Scientist: The target is a putative bacterial transcriptional regulator: MLMNNHIFTAFSDPNRRRMLDILKHGKRTAGDLSSSFDISGSAVSQHLKVLLQARLVGVEKRKNSRIYYLRKEGFEDLQQYLGQFWDDHLTVLKQLAEAEEREKEQ

The starting nanobody, numbered sequentially along its chain, is: QVQLQESGGGLVQAGGSLRLSCAASGSTFDIFIMGWYRQAPGKEREQVAGIISNGRTKYADSVKGRFTISRDNDTVYLQMNSLKPEDTAVYYCAALTLFNVFRGGGFDYWGQGTQVTVSS

Modelled complex:
């Protein structure tokens, strides 16, 4: 369960989804992303690390900045994972999200 | 942003066939499900068929065996055979993105609709 849910967990957070939505429109620095959220810069950095580990984003170092961009590989993995549950309605996806929240209490 | 454009509707005799097309454009990489809905006058909109990114399909019982949904890249087709007057409706293309799956919402994007009229 835990191994199969890394990408699902990375995509399940509303702030991370908003970061991905912003990156759909172009590459951004961590500072650019931070201006769109009411969370600390360190929290933004933690979210970006999760997205990097899930291969939903990539990073390019340039001079004194890190530029983040979307990676299609992570999205393809997520689509394949979610496709296993399509025969059941969106209710199954909601149930999976609730199970993930209980595990996070640990 | 995703934009959906339907085509292929029209007037056809009962027993005939039509092929609807829906082209998706814009930021389409995160589209998870595409599908067809229909709405007849005075009735609620109902799902006709859906196809997910891995190719799996689902159909309403009323159209099983007569309609076939398929996908080629960002274009979805609905082949409608053995049409009945009861199939008369405005047909809408719809797309569900990965982002909206976790919100528990319905389909994010809808086309303008194409009229299908089946005469007896």
């Amino acid at each position: 369960m835990l191994m199969n849910n890394h990408i699902f967990t990375a995509f399940s957070d509303p702030n991370r989804r908003r970061m991905l939505d912003i990156l759909k429109h172009g590459k951004r620095t961590a500072g650019d992303l931070s201006s769109s959220f009411d969370i600390s810069g360190s929290a933004v950095s933690q979210h970006l690390k999760v997205l990097l580990q899930a291969r939903l984003v990539g990073v390019e170092k340039r001079k004194n900045s890190r530029i983040y961009y979307l990676r299609k590989e992570g999205f393809e993995d997520l689509q394949q994972y979610l496709g296993q549950f399509w025969d059941d309605h969106l209710t199954v996806l909601k149930q999976l999200a609730e199970a993930e929240e209980r595990e996070k209490e640990q | 942003q995703v934009q959906l454009q339907e085509s292929g509707g029209g007037l056809v005799q009962a027993g005939g066939s039509l092929r609807l097309s829906c082209a998706a454009s814009g930021s389409t990489f995160d589209i998870f499900i595409m599908g067809w809905y229909r709405q007849a006058p005075g009735k609620e909109r109902e799902q006709v068929a859906g196809i997910i990114s891995n190719g799996r399909t689902k159909y309403a019982d009323s159209v099983k065996g007569r309609f076939t949904i398929s996908r080629d890249n960002d274009t979805v087709y609905l082949q409608m055979n053995s049409l009945k007057p009861e199939d008369t409706a405005v047909y809408y293309c719809a797309a569900l993105t990965l982002f909206n799956v976790f919100r528990g919402g319905g389909f994010d994007y809808w086309g303008q609709g194409t009229q299908v009229t089946v005469s007896s």

Colleague: All structures and binding outcomes here are computed, not measured.

Scientist: What happens with the binder's phenylalanine 32 to tryptophan in CDR1, plus leucine 98 to valine in CDR3?

Colleague: Predicted affinity is lower. Phe32 originally rests against target Gln79, Leu82 and Gly83, and Leu98 against target Phe11, Leu78 and Gln79. The variant cannot be placed reliably, and either mutation could be responsible.

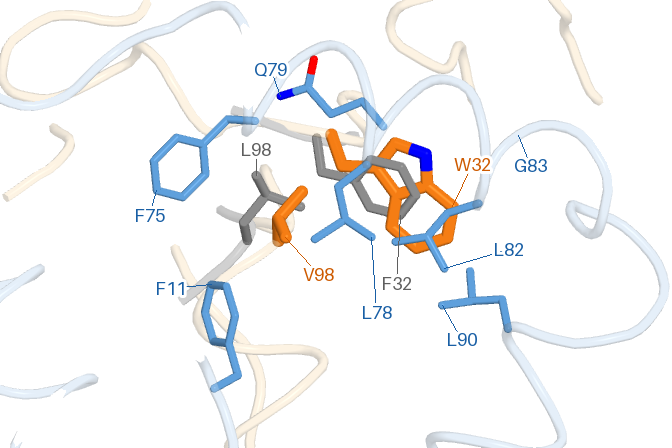
Phenylalanine 32 to tryptophan and leucine 98 to valine, old side chains gray and new orange, near target Phe11, Gln79 and Leu82 in blue. Throughout, dashed lines are the polar contacts of just the one model drawn; the description keeps to bonds found in a majority of the models.

Scientist: And phenylalanine 32 to isoleucine alone?

Colleague: That is expected to hurt, so the start remains the working design. No dependable pose emerges, suggesting that a smaller, branched side chain cannot replace the ring against the target helix.

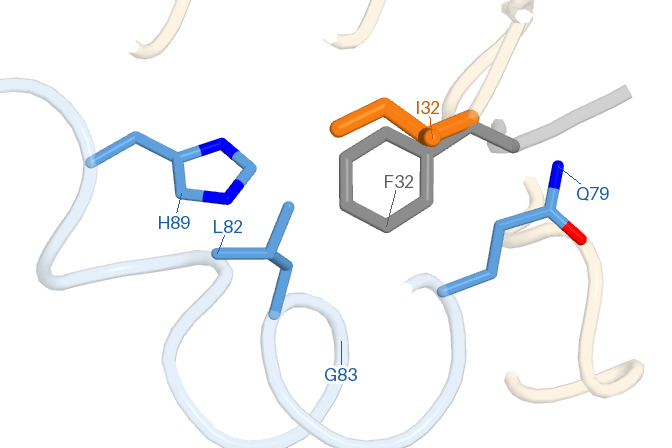
Phenylalanine 32 to isoleucine, near target Gln79, Leu82 and Gly83.

Scientist: What about serine 53 to proline in CDR2?

Colleague: It is predicted to be beneficial and enters the working design. Serine lies against target Gln79, whereas proline only grazes it, so contacts don't explain the gain. Proline may stiffen the loop.

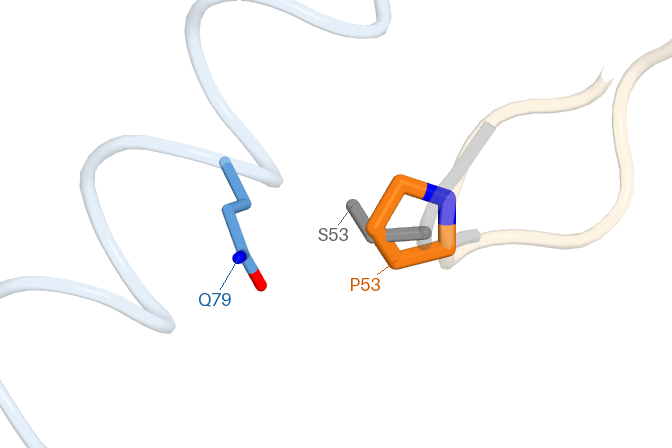
Serine 53 to proline, beside target Gln79.

Scientist: Lysine 58 to arginine in CDR2, with phenylalanine 102 to glutamate in CDR3?

Colleague: A predicted loss, so neither stays. Lys58 contacts target Trp86, while Phe102 meets target Phe8, Phe11, Arg17 and Ala97. The variant's placement is uncertain. Glutamate may suit that largely nonpolar patch poorly, though its effect isn't isolated.

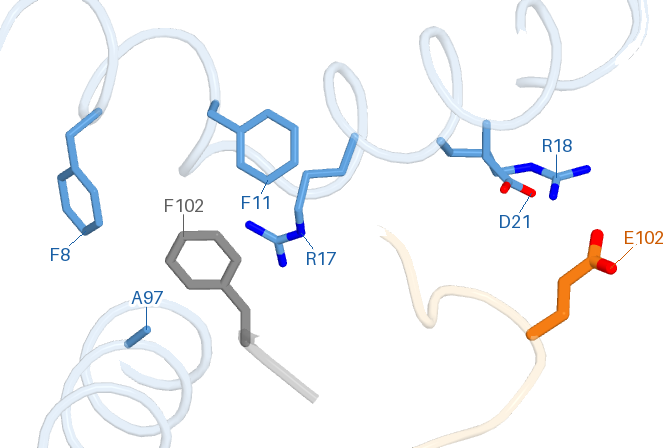
Phenylalanine 102 to glutamate, overlaid on the earlier design's pose, near target Phe8, Phe11 and Arg17.

Scientist: How does isoleucine 33 to methionine in CDR1 fare?

Colleague: Predicted affinity is higher, and methionine is kept. Both side chains touch target Trp86, but one without branching near the backbone may fit better. Elsewhere, binder Phe29 trades target Lys24 for Lys72, binder Phe102 gains target Leu78, and binder Ile52 loses target Gly83.

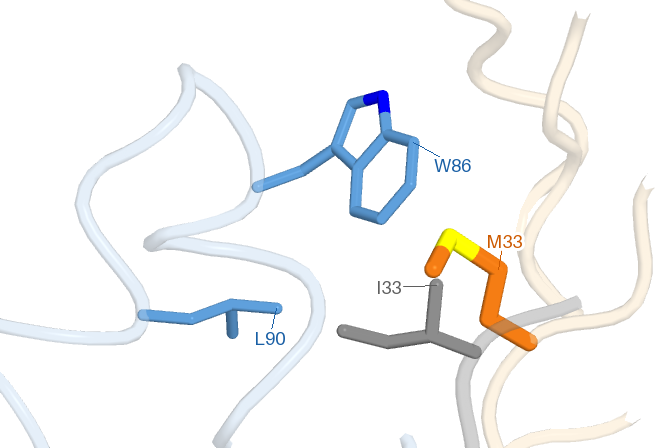
Isoleucine 33 to methionine, near target Trp86 and Leu90.

Scientist: Isoleucine 52 to valine in CDR2, together with phenylalanine 99 to serine in CDR3?

Colleague: The pair is predicted to be strongly deleterious and is dropped. Ile52 sits against target Trp86, and Phe99 spans target Phe11, Arg17, Leu20, Asp21, Lys24 and Phe75. The variant has no trustworthy pose. Little serine probably cannot cover that surface, although valine may contribute to the loss.

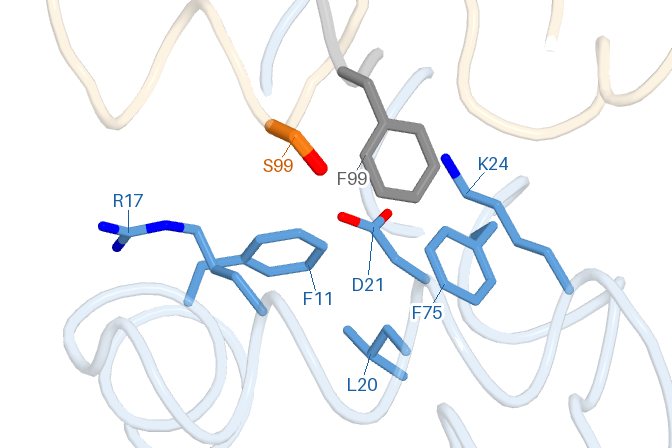
Phenylalanine 99 to serine, near target Phe11, Leu20 and Phe75.

Scientist: What does phenylalanine 29 to tyrosine do in CDR1?

Colleague: It lowers predicted affinity, so phenylalanine stays. Both rings contact target Leu70 and Phe75, with a backbone hydrogen bond to target Gln79, but tyrosine meets target Lys24 instead of Lys72. The binder shifts, perhaps to accommodate the hydroxyl, and its Asp30 loses target Phe75.

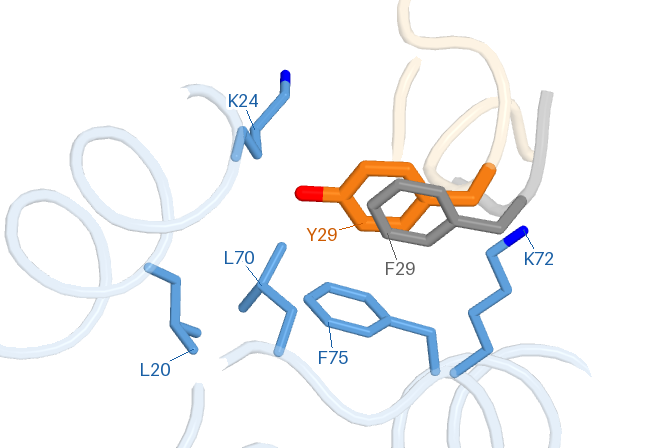
Phenylalanine 29 to tyrosine, near target Lys24, Leu70, Lys72 and Phe75.

Scientist: And glycine 105 to glutamine in CDR3?

Colleague: That is expected to help, and the working design adopts it. Neither residue touches the target consistently, but binder Ile52 regains target Gly83 and binder Phe102 reaches target Leu96. Replacing flexible glycine may act indirectly by steadying the loop.

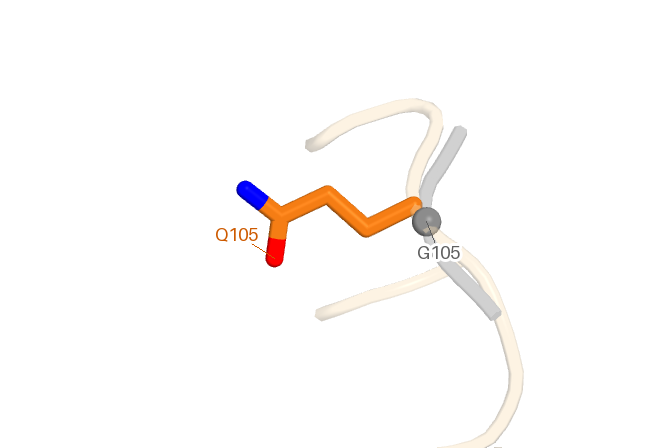
Glycine 105 to glutamine, with no target residue close enough to draw.

Scientist: What about isoleucine 52 to phenylalanine?

Colleague: A large predicted loss, so isoleucine remains. The ring meets target Asp87 instead of Gly83 and Trp86, and the binder moves. Its Phe32 and Met33 both lose target Trp86, and Phe32 also loses target Gln79. The ring seems too bulky here.

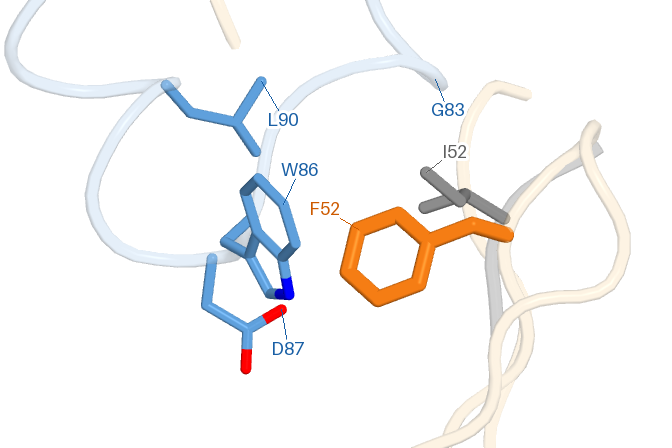
Isoleucine 52 to phenylalanine, near target Gly83, Trp86 and Asp87.

Scientist: Aspartate 30 to tyrosine in CDR1, plus glycine 50 to valine in CDR2?

Colleague: Together they are predicted to be neutral, and neither is kept. Tyrosine gives up aspartate's salt bridge to target Lys24 but lies against Lys24, Leu70 and Phe75, which may compensate. Position 50 makes no lasting contact either way. Binder Arg56 loses its hydrogen bond to target Gly83, and binder Phe102 loses target Leu96.

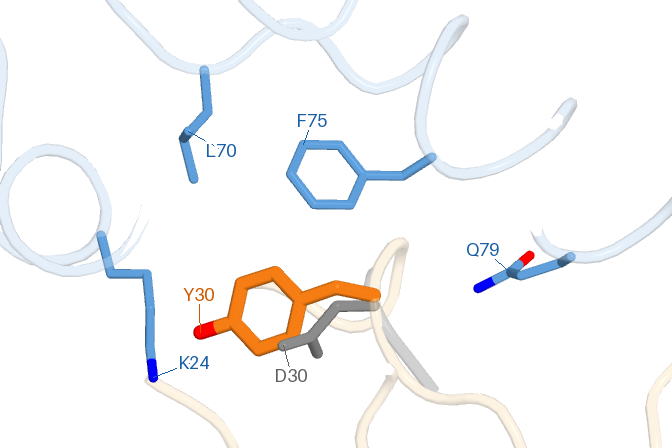
Aspartate 30 to tyrosine, near target Lys24, Leu70 and Phe75.

Scientist: And glycine 50 to valine by itself?

Colleague: Predicted affinity is about the same, so glycine stays. Valine now reaches target Trp86, while binder Phe102 again loses target Leu96. A new contact need not bring a net gain.

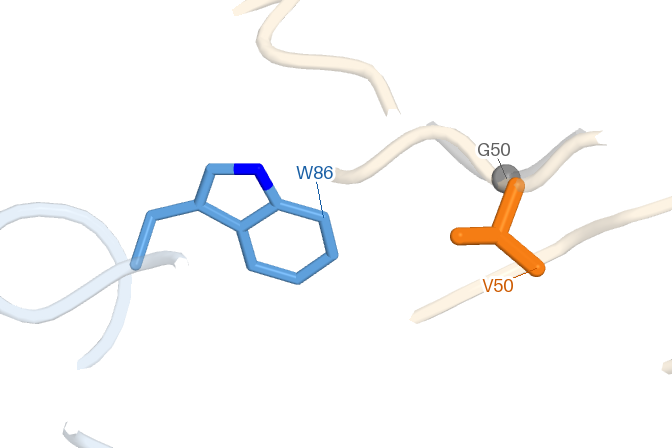
Glycine 50 to valine, beside target Trp86.

Scientist: How about leucine 98 to arginine?

Colleague: It is expected to hurt badly and is discarded. Leucine nestles among target Phe11, Phe75, Leu78 and Gln79, whereas the arginine variant cannot be positioned with confidence. Burying a long, charged side chain in that greasy patch is probably costly.

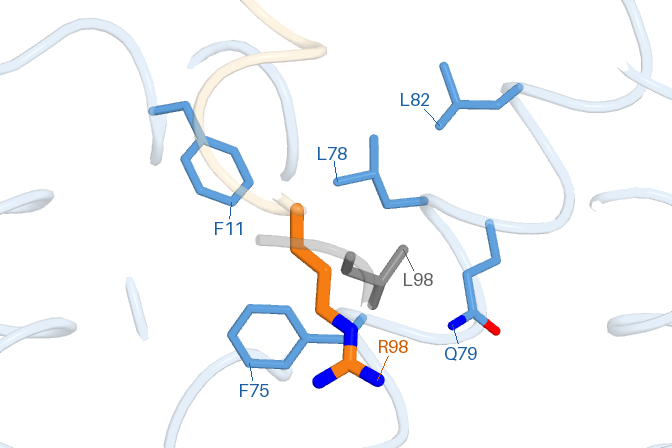
Leucine 98 to arginine, near target Phe11, Phe75 and Leu78.

Scientist: Asparagine 54 to serine in CDR2?

Colleague: That is predicted to be neutral, leaving the working design unchanged. Asparagine's hydrogen bond to the backbone of target Gly83 disappears, serine finds no steady partner, and binder Phe32 loses target Trp86. That bond appears dispensable.

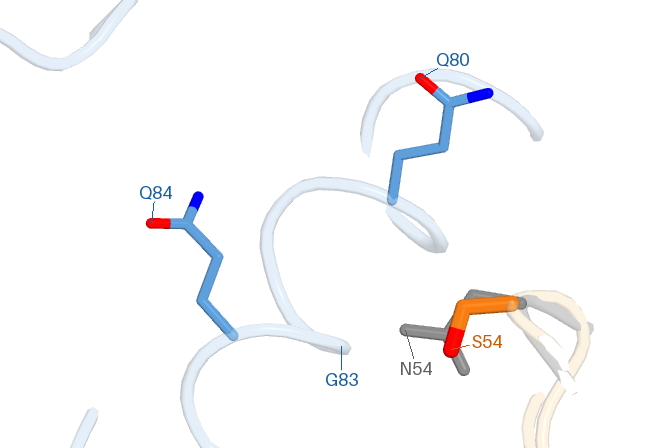
Asparagine 54 to serine, near target Gln80, Gly83 and Gln84.

Scientist: What comes of phenylalanine 29 to valine with leucine 98 to tryptophan?

Colleague: Predicted affinity is far lower, and both are dropped. No reliable pose remains. Valine may be too small to cover target Leu70, Lys72 and Phe75, and tryptophan too large for leucine's place by target Phe11 and Leu78, but their effects can't be separated.

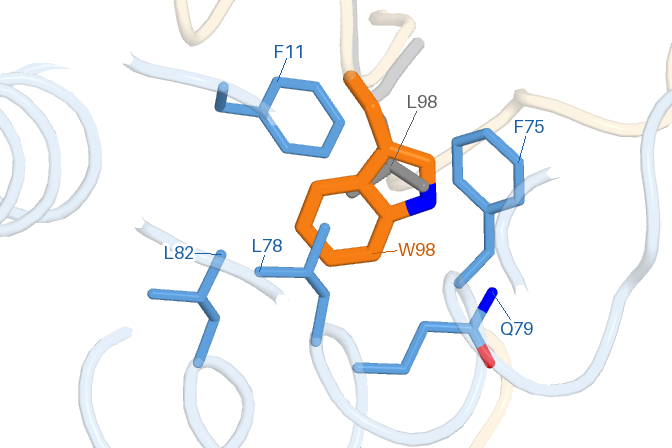
Leucine 98 to tryptophan, near target Phe11, Phe75 and Leu78.

Scientist: Lysine 58 to tryptophan, with phenylalanine 102 to threonine?

Colleague: This brings a large predicted loss, so neither is retained. Beforehand, Lys58 touches target Trp86, and Phe102 reaches target Phe8, Phe11, Ser12, Arg17, Leu78 and Leu96. Afterwards the pose is unclear. Both variants lacking Phe102 suffer, which suggests its ring matters, but both also alter Lys58.

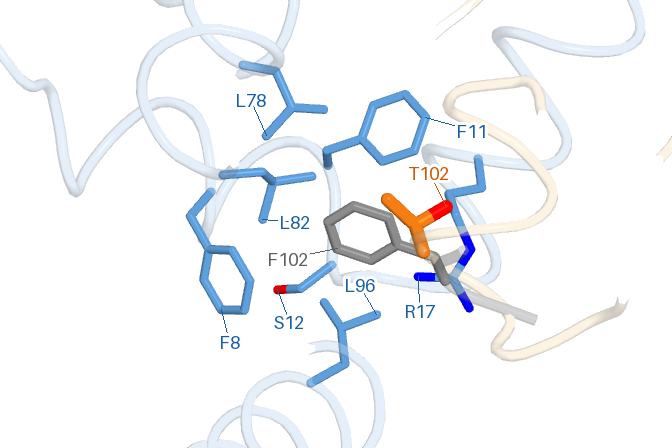
Phenylalanine 102 to threonine, overlaid on the earlier design's pose, near target Phe8, Phe11 and Leu78.

Scientist: And aspartate 30 to glutamate with methionine 33 to leucine?

Colleague: A predicted gain, and both join the working design. Glutamate preserves the salt bridge to target Lys24 but loses target Phe75, while leucine maintains contact with target Trp86. Binder Lys58 gains packing and a salt bridge with target Asp87, and binder Phe102 loses target Leu96. The new charge pair may help, though neither mutation can take sole credit.

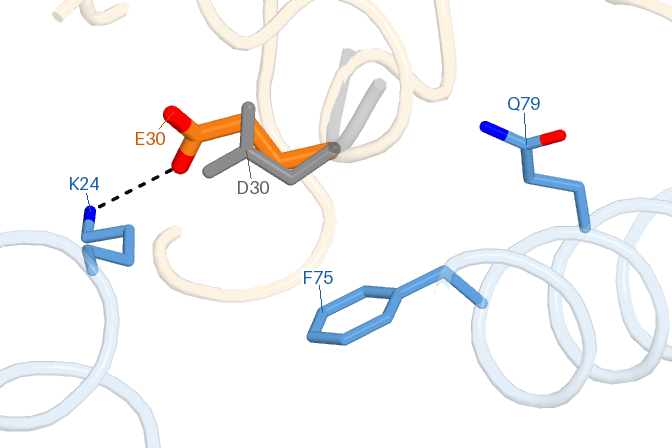
Aspartate 30 to glutamate, near target Lys24, Phe75 and Gln79.

Scientist: Which design is best overall?

Colleague: The one carrying Glu30, Leu33, Pro53 and Gln105, with predicted affinity far above the start: QVQLQESGGGLVQAGGSLRLSCAASGSTFEIFLMGWYRQAPGKEREQVAGIIPNGRTKYADSVKGRFTISRDNDTVYLQMNSLKPEDTAVYYCAALTLFNVFRGQGFDYWGQGTQVTVSS

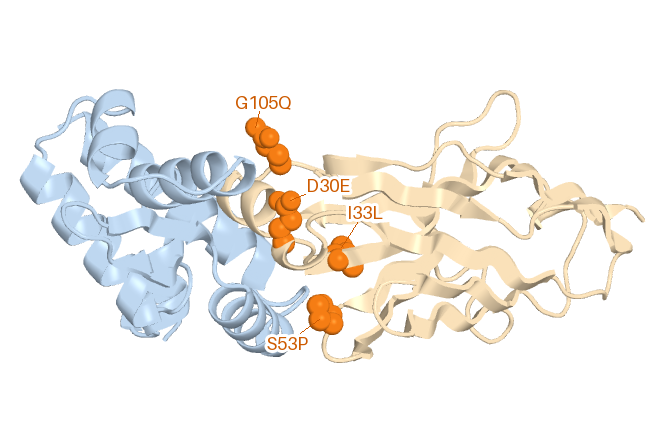
The final complex, with the target pale blue, the binder pale orange and side chains differing from the start as orange spheres.

Scientist: So what does this target want from a binder?

Colleague: The predictions favor closely fitted hydrophobic side chains. In CDR3, that means leucine at 98 and phenylalanines at 99 and 102, covering the surface around target Phe11, though those rings are only changed in paired mutations. In CDR1, it means phenylalanines at 29 and 32 along the target helix from Lys72 to Gly83. Target Trp86 suits medium-sized nonpolar partners, such as binder Leu33 and Ile52.

Around that core, the favored design pairs binder Glu30 and Lys58 with target Lys24 and Asp87, while binder Pro53 and Gln105 may steady the loops. The predictions argue against arginine at binder position 98, a bulky ring at 52, a hydroxyl on the ring at 29, and trading the interface phenylalanines for smaller or polar side chains.